# Fitting a minibinder to a SiaC family protein

How does a small protein cover a surface where greasy side chains sit right beside charged ones? Our target, a bacterial SiaC family regulatory phosphoprotein domain-containing protein, poses that problem. Its largely helical site mixes leucines, isoleucines and aromatic rings with lysines and an aspartate. Shielding the first group from water generally pays, while burying a charge without a partner generally costs.

Target sequence: MENLVFNDLTIEVGEPVSGKIRLDWKGKSNDRQPRKILDPFFVTICDAAKEMQSAIEMHFEDLEYFNSSTITAIIQLIQDLRNKQVPLEIVYDQTMKWQKLSFDALKIFEKKQEGLLKISAIE

Starting binder, 68 residues: FDNEPLSDTLDNMTTLLKFAVVESGDPELRAAFDEARRTGSGRDTIRAYRILMGGEYAEYFDYLERQA

Predicted complex (target, then binder):
Amino acid sequence: MENLVFNDLTIEVGEPVSGKIRLDWKGKSNDRQPRKILDPFFVTICDAAKEMQSAIEMHFEDLEYFNSSTITAIIQLIQDLRNKQVPLEIVYDQTMKWQKLSFDALKIFEKKQEGLLKISAIE
Amino acid sequence: FDNEPLSDTLDNMTTLLKFAVVESGDPELRAAFDEARRTGSGRDTIRAYRILMGGEYAEYFDYLERQA
Repeated sequence: MENLVFNDLTIEVGEPVSGKIRLDWKGKSNDRQPRKILDPFFVTICDAAKEMQSAIEMHFEDLEYFNSSTITAIIQLIQDLRNKQVPLEIVYDQTMKWQKLSFDALKIFEKKQEGLLKISAIE
Repeated sequence: FDNEPLSDTLDNMTTLLKFAVVESGDPELRAAFDEARRTGSGRDTIRAYRILMGGEYAEYFDYLERQA
């Protein structure tokens, strides 16, 4: 699977390990309409995860910035993966206040996901 | 605190609130979000976000309100 490189954003696709496809977000996601690029990429990742019976693990600790349009794309992905029964893990850096503020709010989605969504902080 | 412009922070908060209102079904959160949308006030957006996050972030929200 190929990495995504779009403007200042890179999402690196790691080799599947222990039933997880790892995605590392890097740079900045500041495009006004990121879903035109992100949605097809997420479809590819979701299809691979389903074929391999794997979870997706998204890491944000190297991401410098995202805008509200990117948040929308992430929330839509959370909801789509719930519907498709693909487990999703999100890892963020709690020392970055903007990440903590955003990702802690997303924990509201964990309650209804019956274990399909896990949001974890690192230092 | 961080150096992100307040307008970007408020935009992100508004987006997260919109989805959180639907996901939680919490009538207090919905009422606070609806008021923030009606007034267009950054302080009202922050108030709604306090309801969503609880008391853990009070110092950060106090800071943001001083900027608003």

Every structure here is computed, as is every verdict on whether binding improves, worsens or holds, and nothing is measured. Each trial makes one edit to the working design, meaning the best design so far, and is compared with it.

## Helix 1 and the loop after helix 3

We begin with F19W in the binder's helix 1, where phenylalanine rests against target T72 and I75. The edit is predicted to be neutral. Tryptophan keeps I75 but loses T72, so the larger ring seems to offer nothing extra. F19 stays.

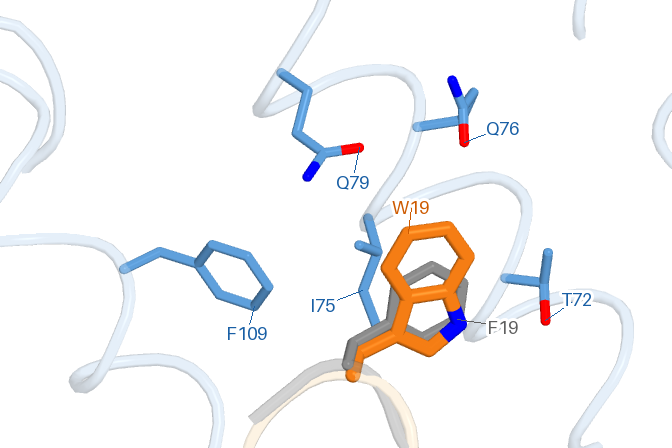
F19W is shown near target T72, I75 and F109, with the old side chain gray, the new one orange and the target's residues blue. These views use one predicted model apiece and draw its polar contacts as dashes; some don't hold up in repeat predictions, and the text doesn't count them.

Y57N changes the binder loop after helix 3. The tyrosine lies against target K100 and D104 and hydrogen bonds to the latter. This variant is predicted to bind better and becomes the working design. Asparagine trades those contacts for a hydrogen bond to target K97. A compact polar group may be easier to accommodate among these charges than a bulky ring.

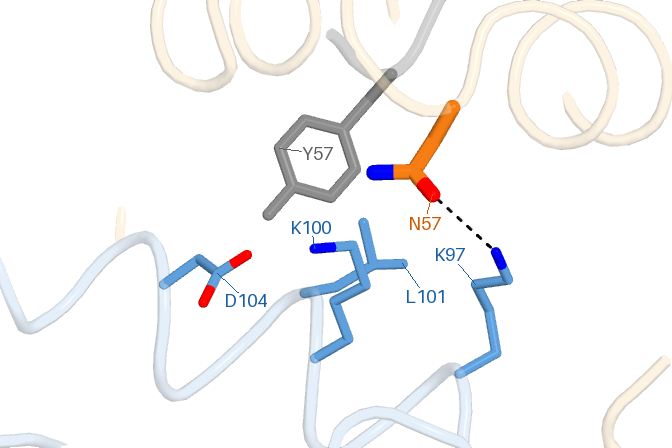
Y57N is shown among target K97, K100, L101 and D104.

Back in helix 1, D11G removes an aspartate that only grazes target S68. The modelled interaction is about as strong as before, and we keep D11. Glycine is just as marginal a neighbor to S68, which suggests that the acid contributes little.

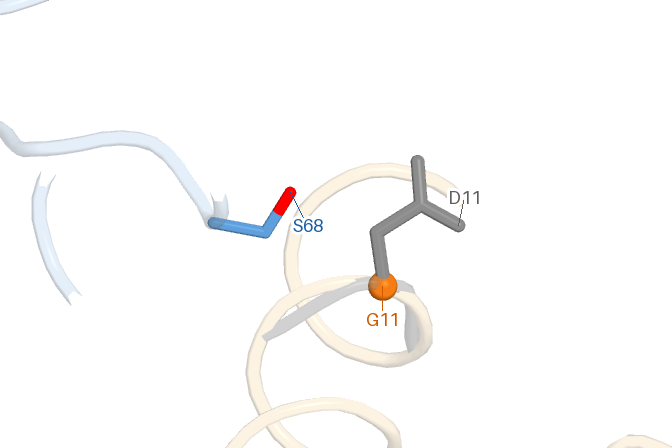
D11G appears beside target S68.

Now F19W is tried with N57 in place, in a model where the phenylalanine touches only target I75. Predicted binding hardly moves, so the edit is dropped. Tryptophan holds I75 and reaches target F109, but binder A20 loses touch with target I108. Perhaps gain and loss cancel.

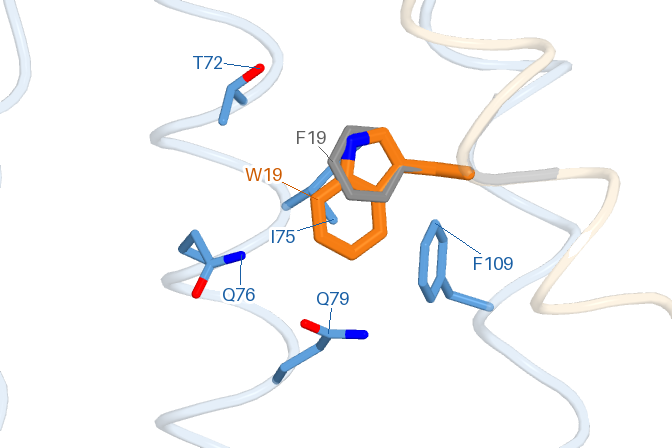
F19W is drawn with target T72, I75, Q76, Q79 and F109.

## The N-terminal loop and the start of helix 1

E4I replaces a glutamate in the binder's opening loop that leans on target Y65. The edit is computed to be favorable, and we carry it forward. Isoleucine contacts both Y65 and target W98, and a branched hydrocarbon plausibly suits those rings better than a charge does.

Other contacts appear too: binder F1 meets target K97, binder N57 meets target K100, and the backbone of binder D8 hydrogen bonds to Y65. The benefit may therefore be spread across the interface.

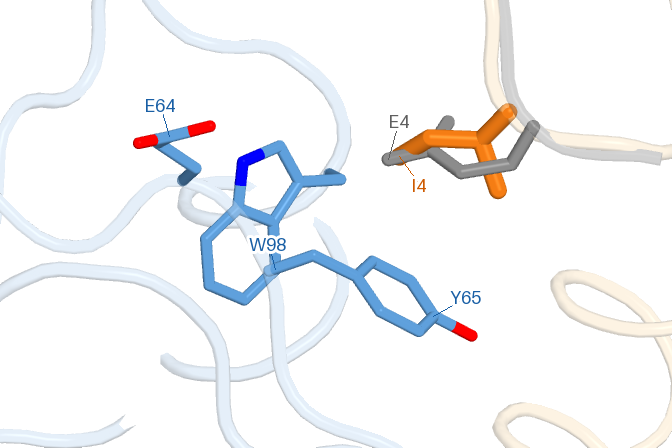
E4I sits near target E64, Y65 and W98.

What about D8L? This helix 1 aspartate lies against target Y65, besides making that backbone hydrogen bond. The prediction is neutral, and D8 remains. Leucine preserves both interactions and adds target N67. However, binder N12 loses a hydrogen bond to Y65 and binder L16 loses target A105, which may offset the addition.

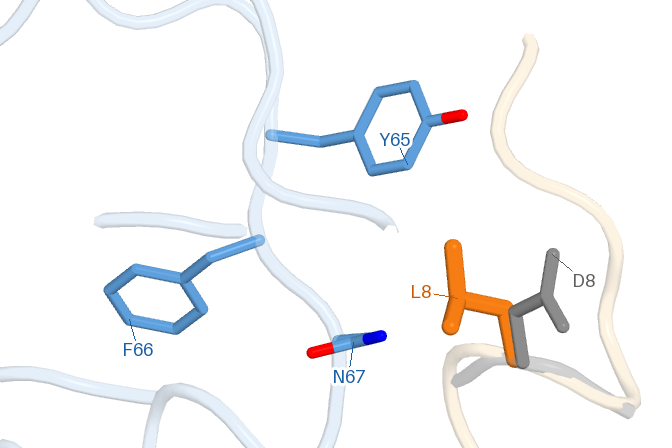
D8L is shown with target Y65, F66 and N67.

At the tip of the binder chain, F1L replaces the ring that touches target K97. The variant is predicted to bind about equally well and is set aside. Leucine finds no lasting partner on the target, so the ring's contact is probably worth little.

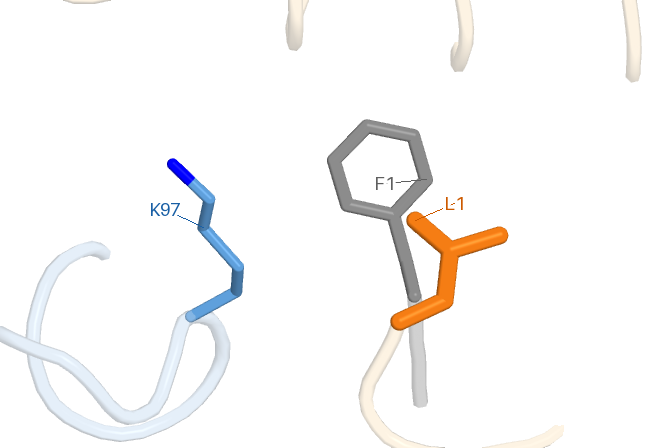
F1L is pictured with target K97.

## Around the target's K97 to A105 stretch

F61L lies in the binder's helix 4, where phenylalanine presses against target L101. The modelled interaction gets stronger, and L61 joins the working design. Leucine still touches L101, while the contacts around it shift. Binder M13 now reaches L101, binder M53 leaves it for target A105, and binder N57 hydrogen bonds to target D104. A reasonable inference is that the smaller side chain lets its neighbors settle into a better fit.

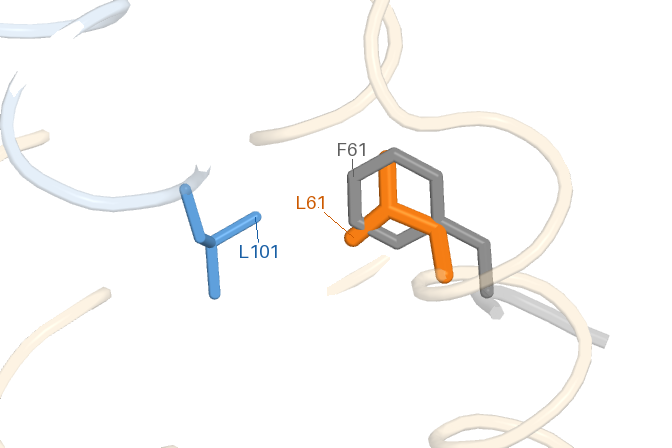
F61L appears next to target L101.

F1W enlarges the binder's terminal ring, which rests on target K97. This is predicted to be neutral, so F1 stays. Tryptophan touches the same lysine, and its extra surface apparently goes unused.

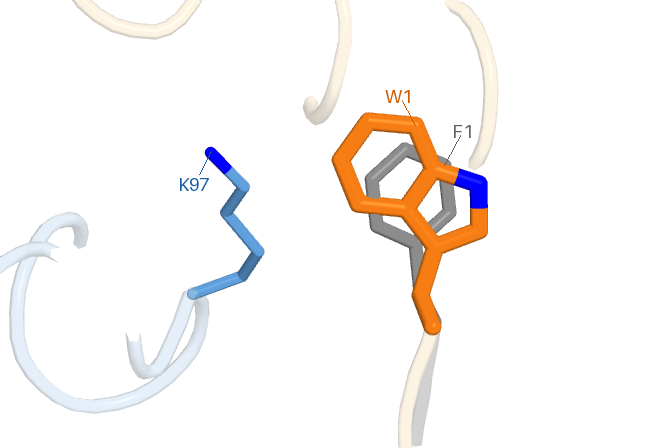
F1W is drawn alongside target K97.

In helix 3, M53L alters a methionine that contacts target D104 and A105. Computed binding holds steady, and we retain M53. Leucine keeps both partners, and binder Y49 gains a contact with A105. Either nonpolar side chain seems able to fill this space.

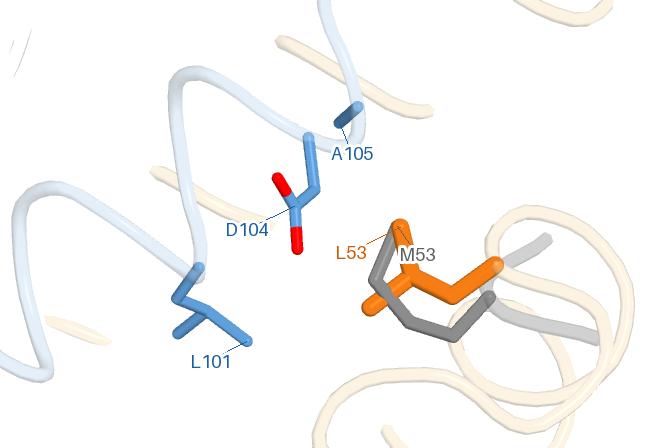
M53L is shown near target L101, D104 and A105.

## Around target Y65 to T72

T15E puts an acid in helix 1, where threonine touches target I71. The modelled interaction is essentially unchanged, and the edit is not kept. Glutamate contacts target S68 as well as I71, and hydrogen bonds to target T72. That bond may only repay the cost of taking water away from the carboxylate.

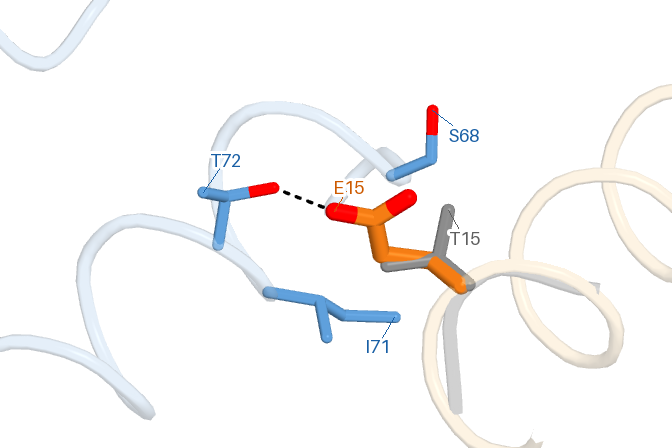
T15E is pictured with target S68, I71 and T72.

T15I makes the same threonine, still against target I71, into a pure hydrocarbon. It is predicted to be neutral, leaving T15 in place. Isoleucine also spans target S68 and I71. Since polar, charged and nonpolar residues fare alike, the position looks permissive.

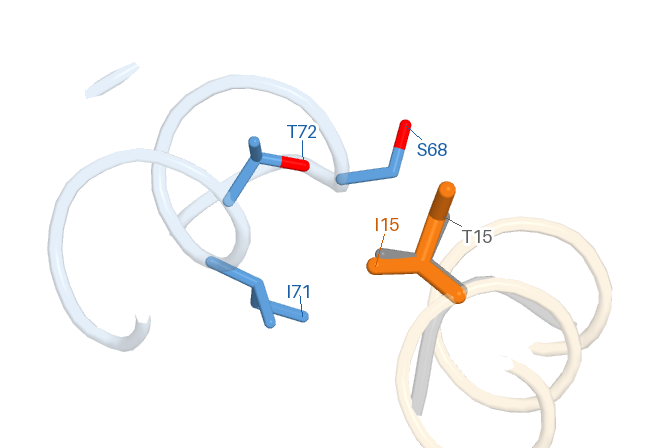
T15I appears beside target S68, I71 and T72.

I4Q changes the binder isoleucine that lies against target Y65 and W98. Predicted binding stays level, and we continue with I4. Glutamine touches both rings and hydrogen bonds to the backbone of target E64. Meanwhile, binder D8 gains a hydrogen bond to Y65 as binder N12 loses one.

This refines our reading of E4I. What counts may be reaching W98, or shedding a negative charge near E64, more than being strictly hydrophobic.

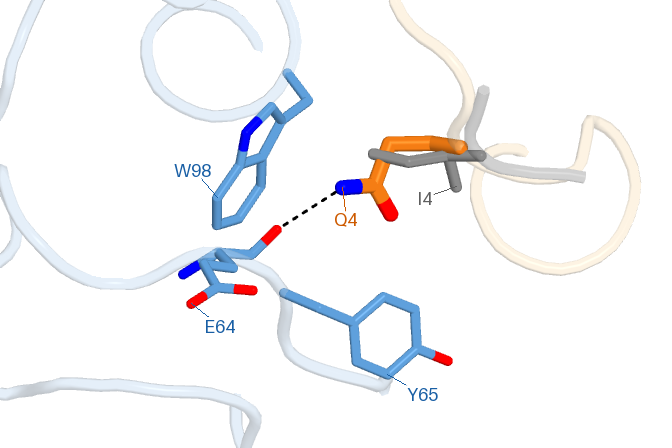
I4Q is drawn among target E64, Y65 and W98.

## Beside the target's lysines

F1K puts a positive charge in place of the binder ring that touches target K97. The edit is computed to make little difference and is left behind. Lysine, like leucine earlier, forms no persistent target contact, further evidence that this terminus carries little load.

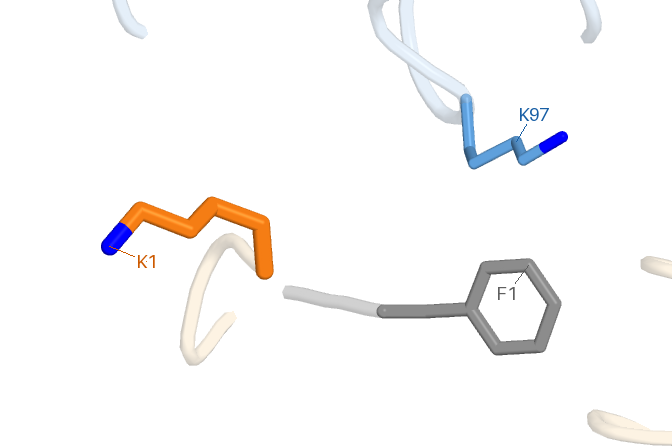
F1K is shown with target K97.

In helix 4, Y60I replaces a tyrosine lying against target K97 and L101. The variant is predicted to bind much as the working design does, so Y60 remains. Isoleucine keeps both partners. Elsewhere, binder F1 reaches target W98, and binder D2 hydrogen bonds to the backbones of K97 and W98.

Binder E56, however, loses its salt bridge to target K100, along with its close approach to the like charge of target D104, and binder N57 loses L101. These exchanges may roughly balance.

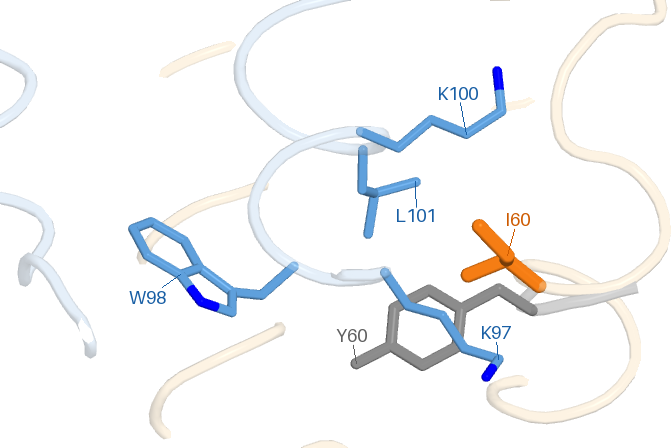
Y60I sits near target K97, W98, K100 and L101.

E23Q removes a charge from helix 1. The glutamate lies along target I108 and F109, and its backbone hydrogen bonds to target K112. The predicted effect is neutral, and E23 stays. Glutamine reproduces all these contacts, which suggests that they depend on shape and backbone position more than on charge.

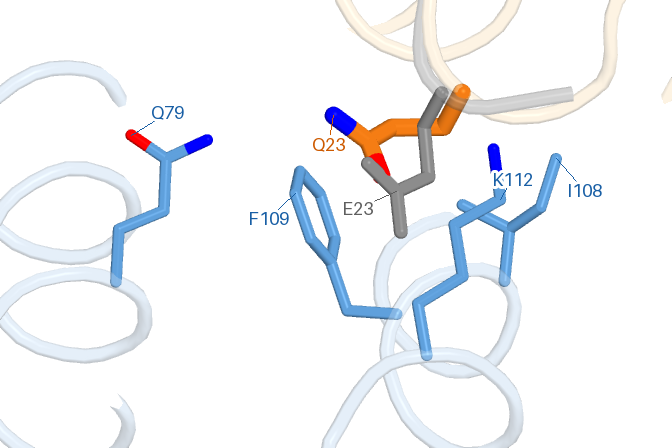
E23Q is pictured with target Q79, I108, F109 and K112.

## Helices 1 and 3 and the opening loop

F19W returns, now in a binder carrying I4, N57 and L61, with the phenylalanine against target T72 and I75. The modelled interaction gets neither stronger nor weaker, and we keep F19. Tryptophan touches I75 alone. In each background tried, its added bulk appears tolerated but unrewarded.

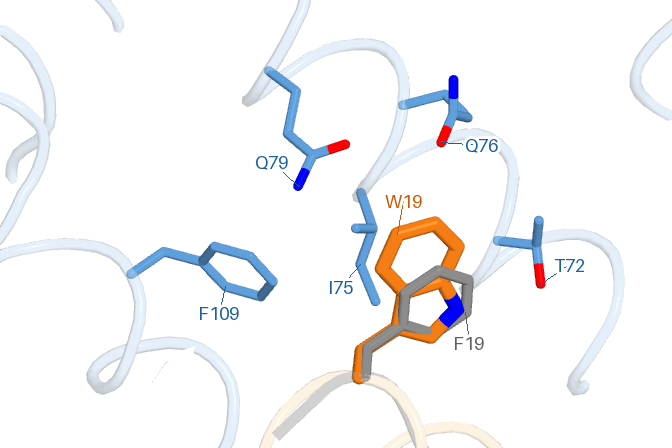
F19W appears with target T72, I75, Q76, Q79 and F109.

P5D changes a proline in the binder's opening loop that has no consistent contact with the target. The edit is predicted to be neutral and is not adopted. Aspartate finds no regular partner either, so this position probably lies outside the interface.

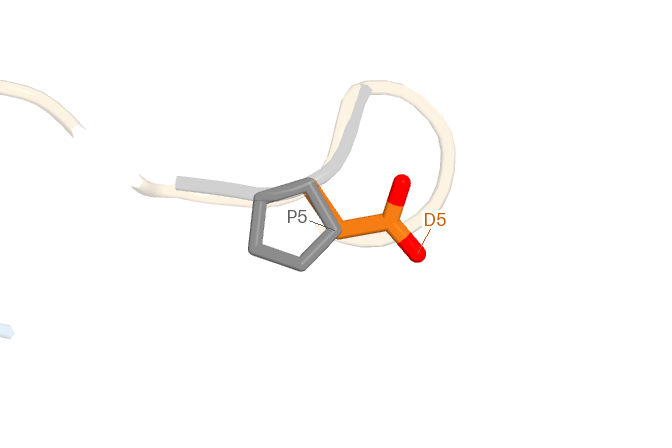
P5D is shown with no target residue near enough to draw.

Y49F removes the hydroxyl from a helix 3 tyrosine that both touches target L101 and hydrogen bonds to its backbone. Computed binding is about the same, so Y49 stays. Phenylalanine loses the hydrogen bond, keeps L101 and adds target A105. The extra packing may compensate, or the bond may be worth little more than one made to water.

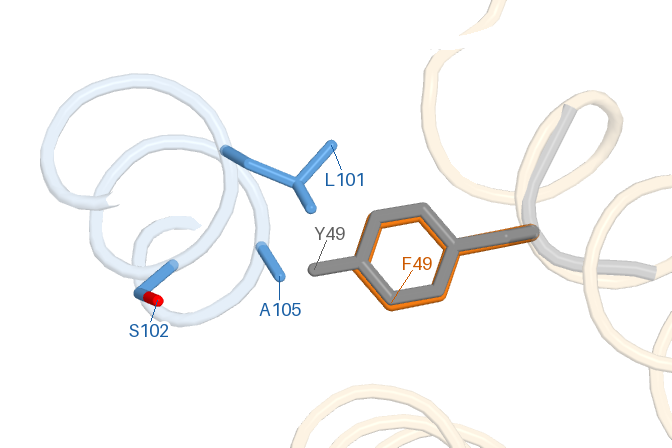
Y49F is drawn beside target L101, S102 and A105.

## The whole interface

The best design overall is E4I+Y57N+F61L. It is predicted to bind far better than the starting design, and its interface is modelled with confidence.

Final sequence: FDNIPLSDTLDNMTTLLKFAVVESGDPELRAAFDEARRTGSGRDTIRAYRILMGGENAEYLDYLERQA

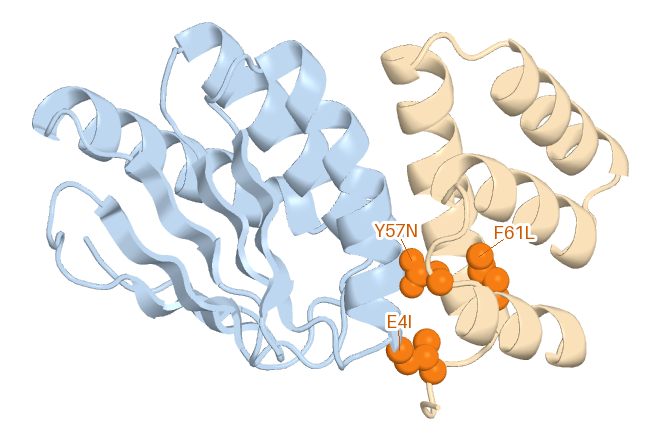
The whole final complex is shown with the target pale blue, the binder pale orange and the side chains from E4I+Y57N+F61L as orange spheres.

So what does this target want? The predictions favor a broad nonpolar face with polar groups along its borders. In the binder's helix 1, L16 sits among target I71, S102, A105 and L106, F19 covers target T72 and I75, and E23 and S24 meet target I108. Binder N12 hydrogen bonds to target Y65 and to the backbones of target F66 and S68. No trial edits N12 or L16, so their importance is inferred from contacts alone.

Binder M13, Y49, N57, Y60 and L61 gather around target L101. There the predictions favor leucine over phenylalanine at binder position 61, and a small polar asparagine over tyrosine at 57. At binder position 4, they favor an uncharged side chain that reaches both target Y65 and W98, with isoleucine and glutamine serving about equally.

The choices to avoid, according to these models, are those larger rings at binder positions 57 and 61 and glutamate at 4. Extra bulk at binder positions 1 and 19 brings no predicted gain, and neither does an added hydrogen bond at 15.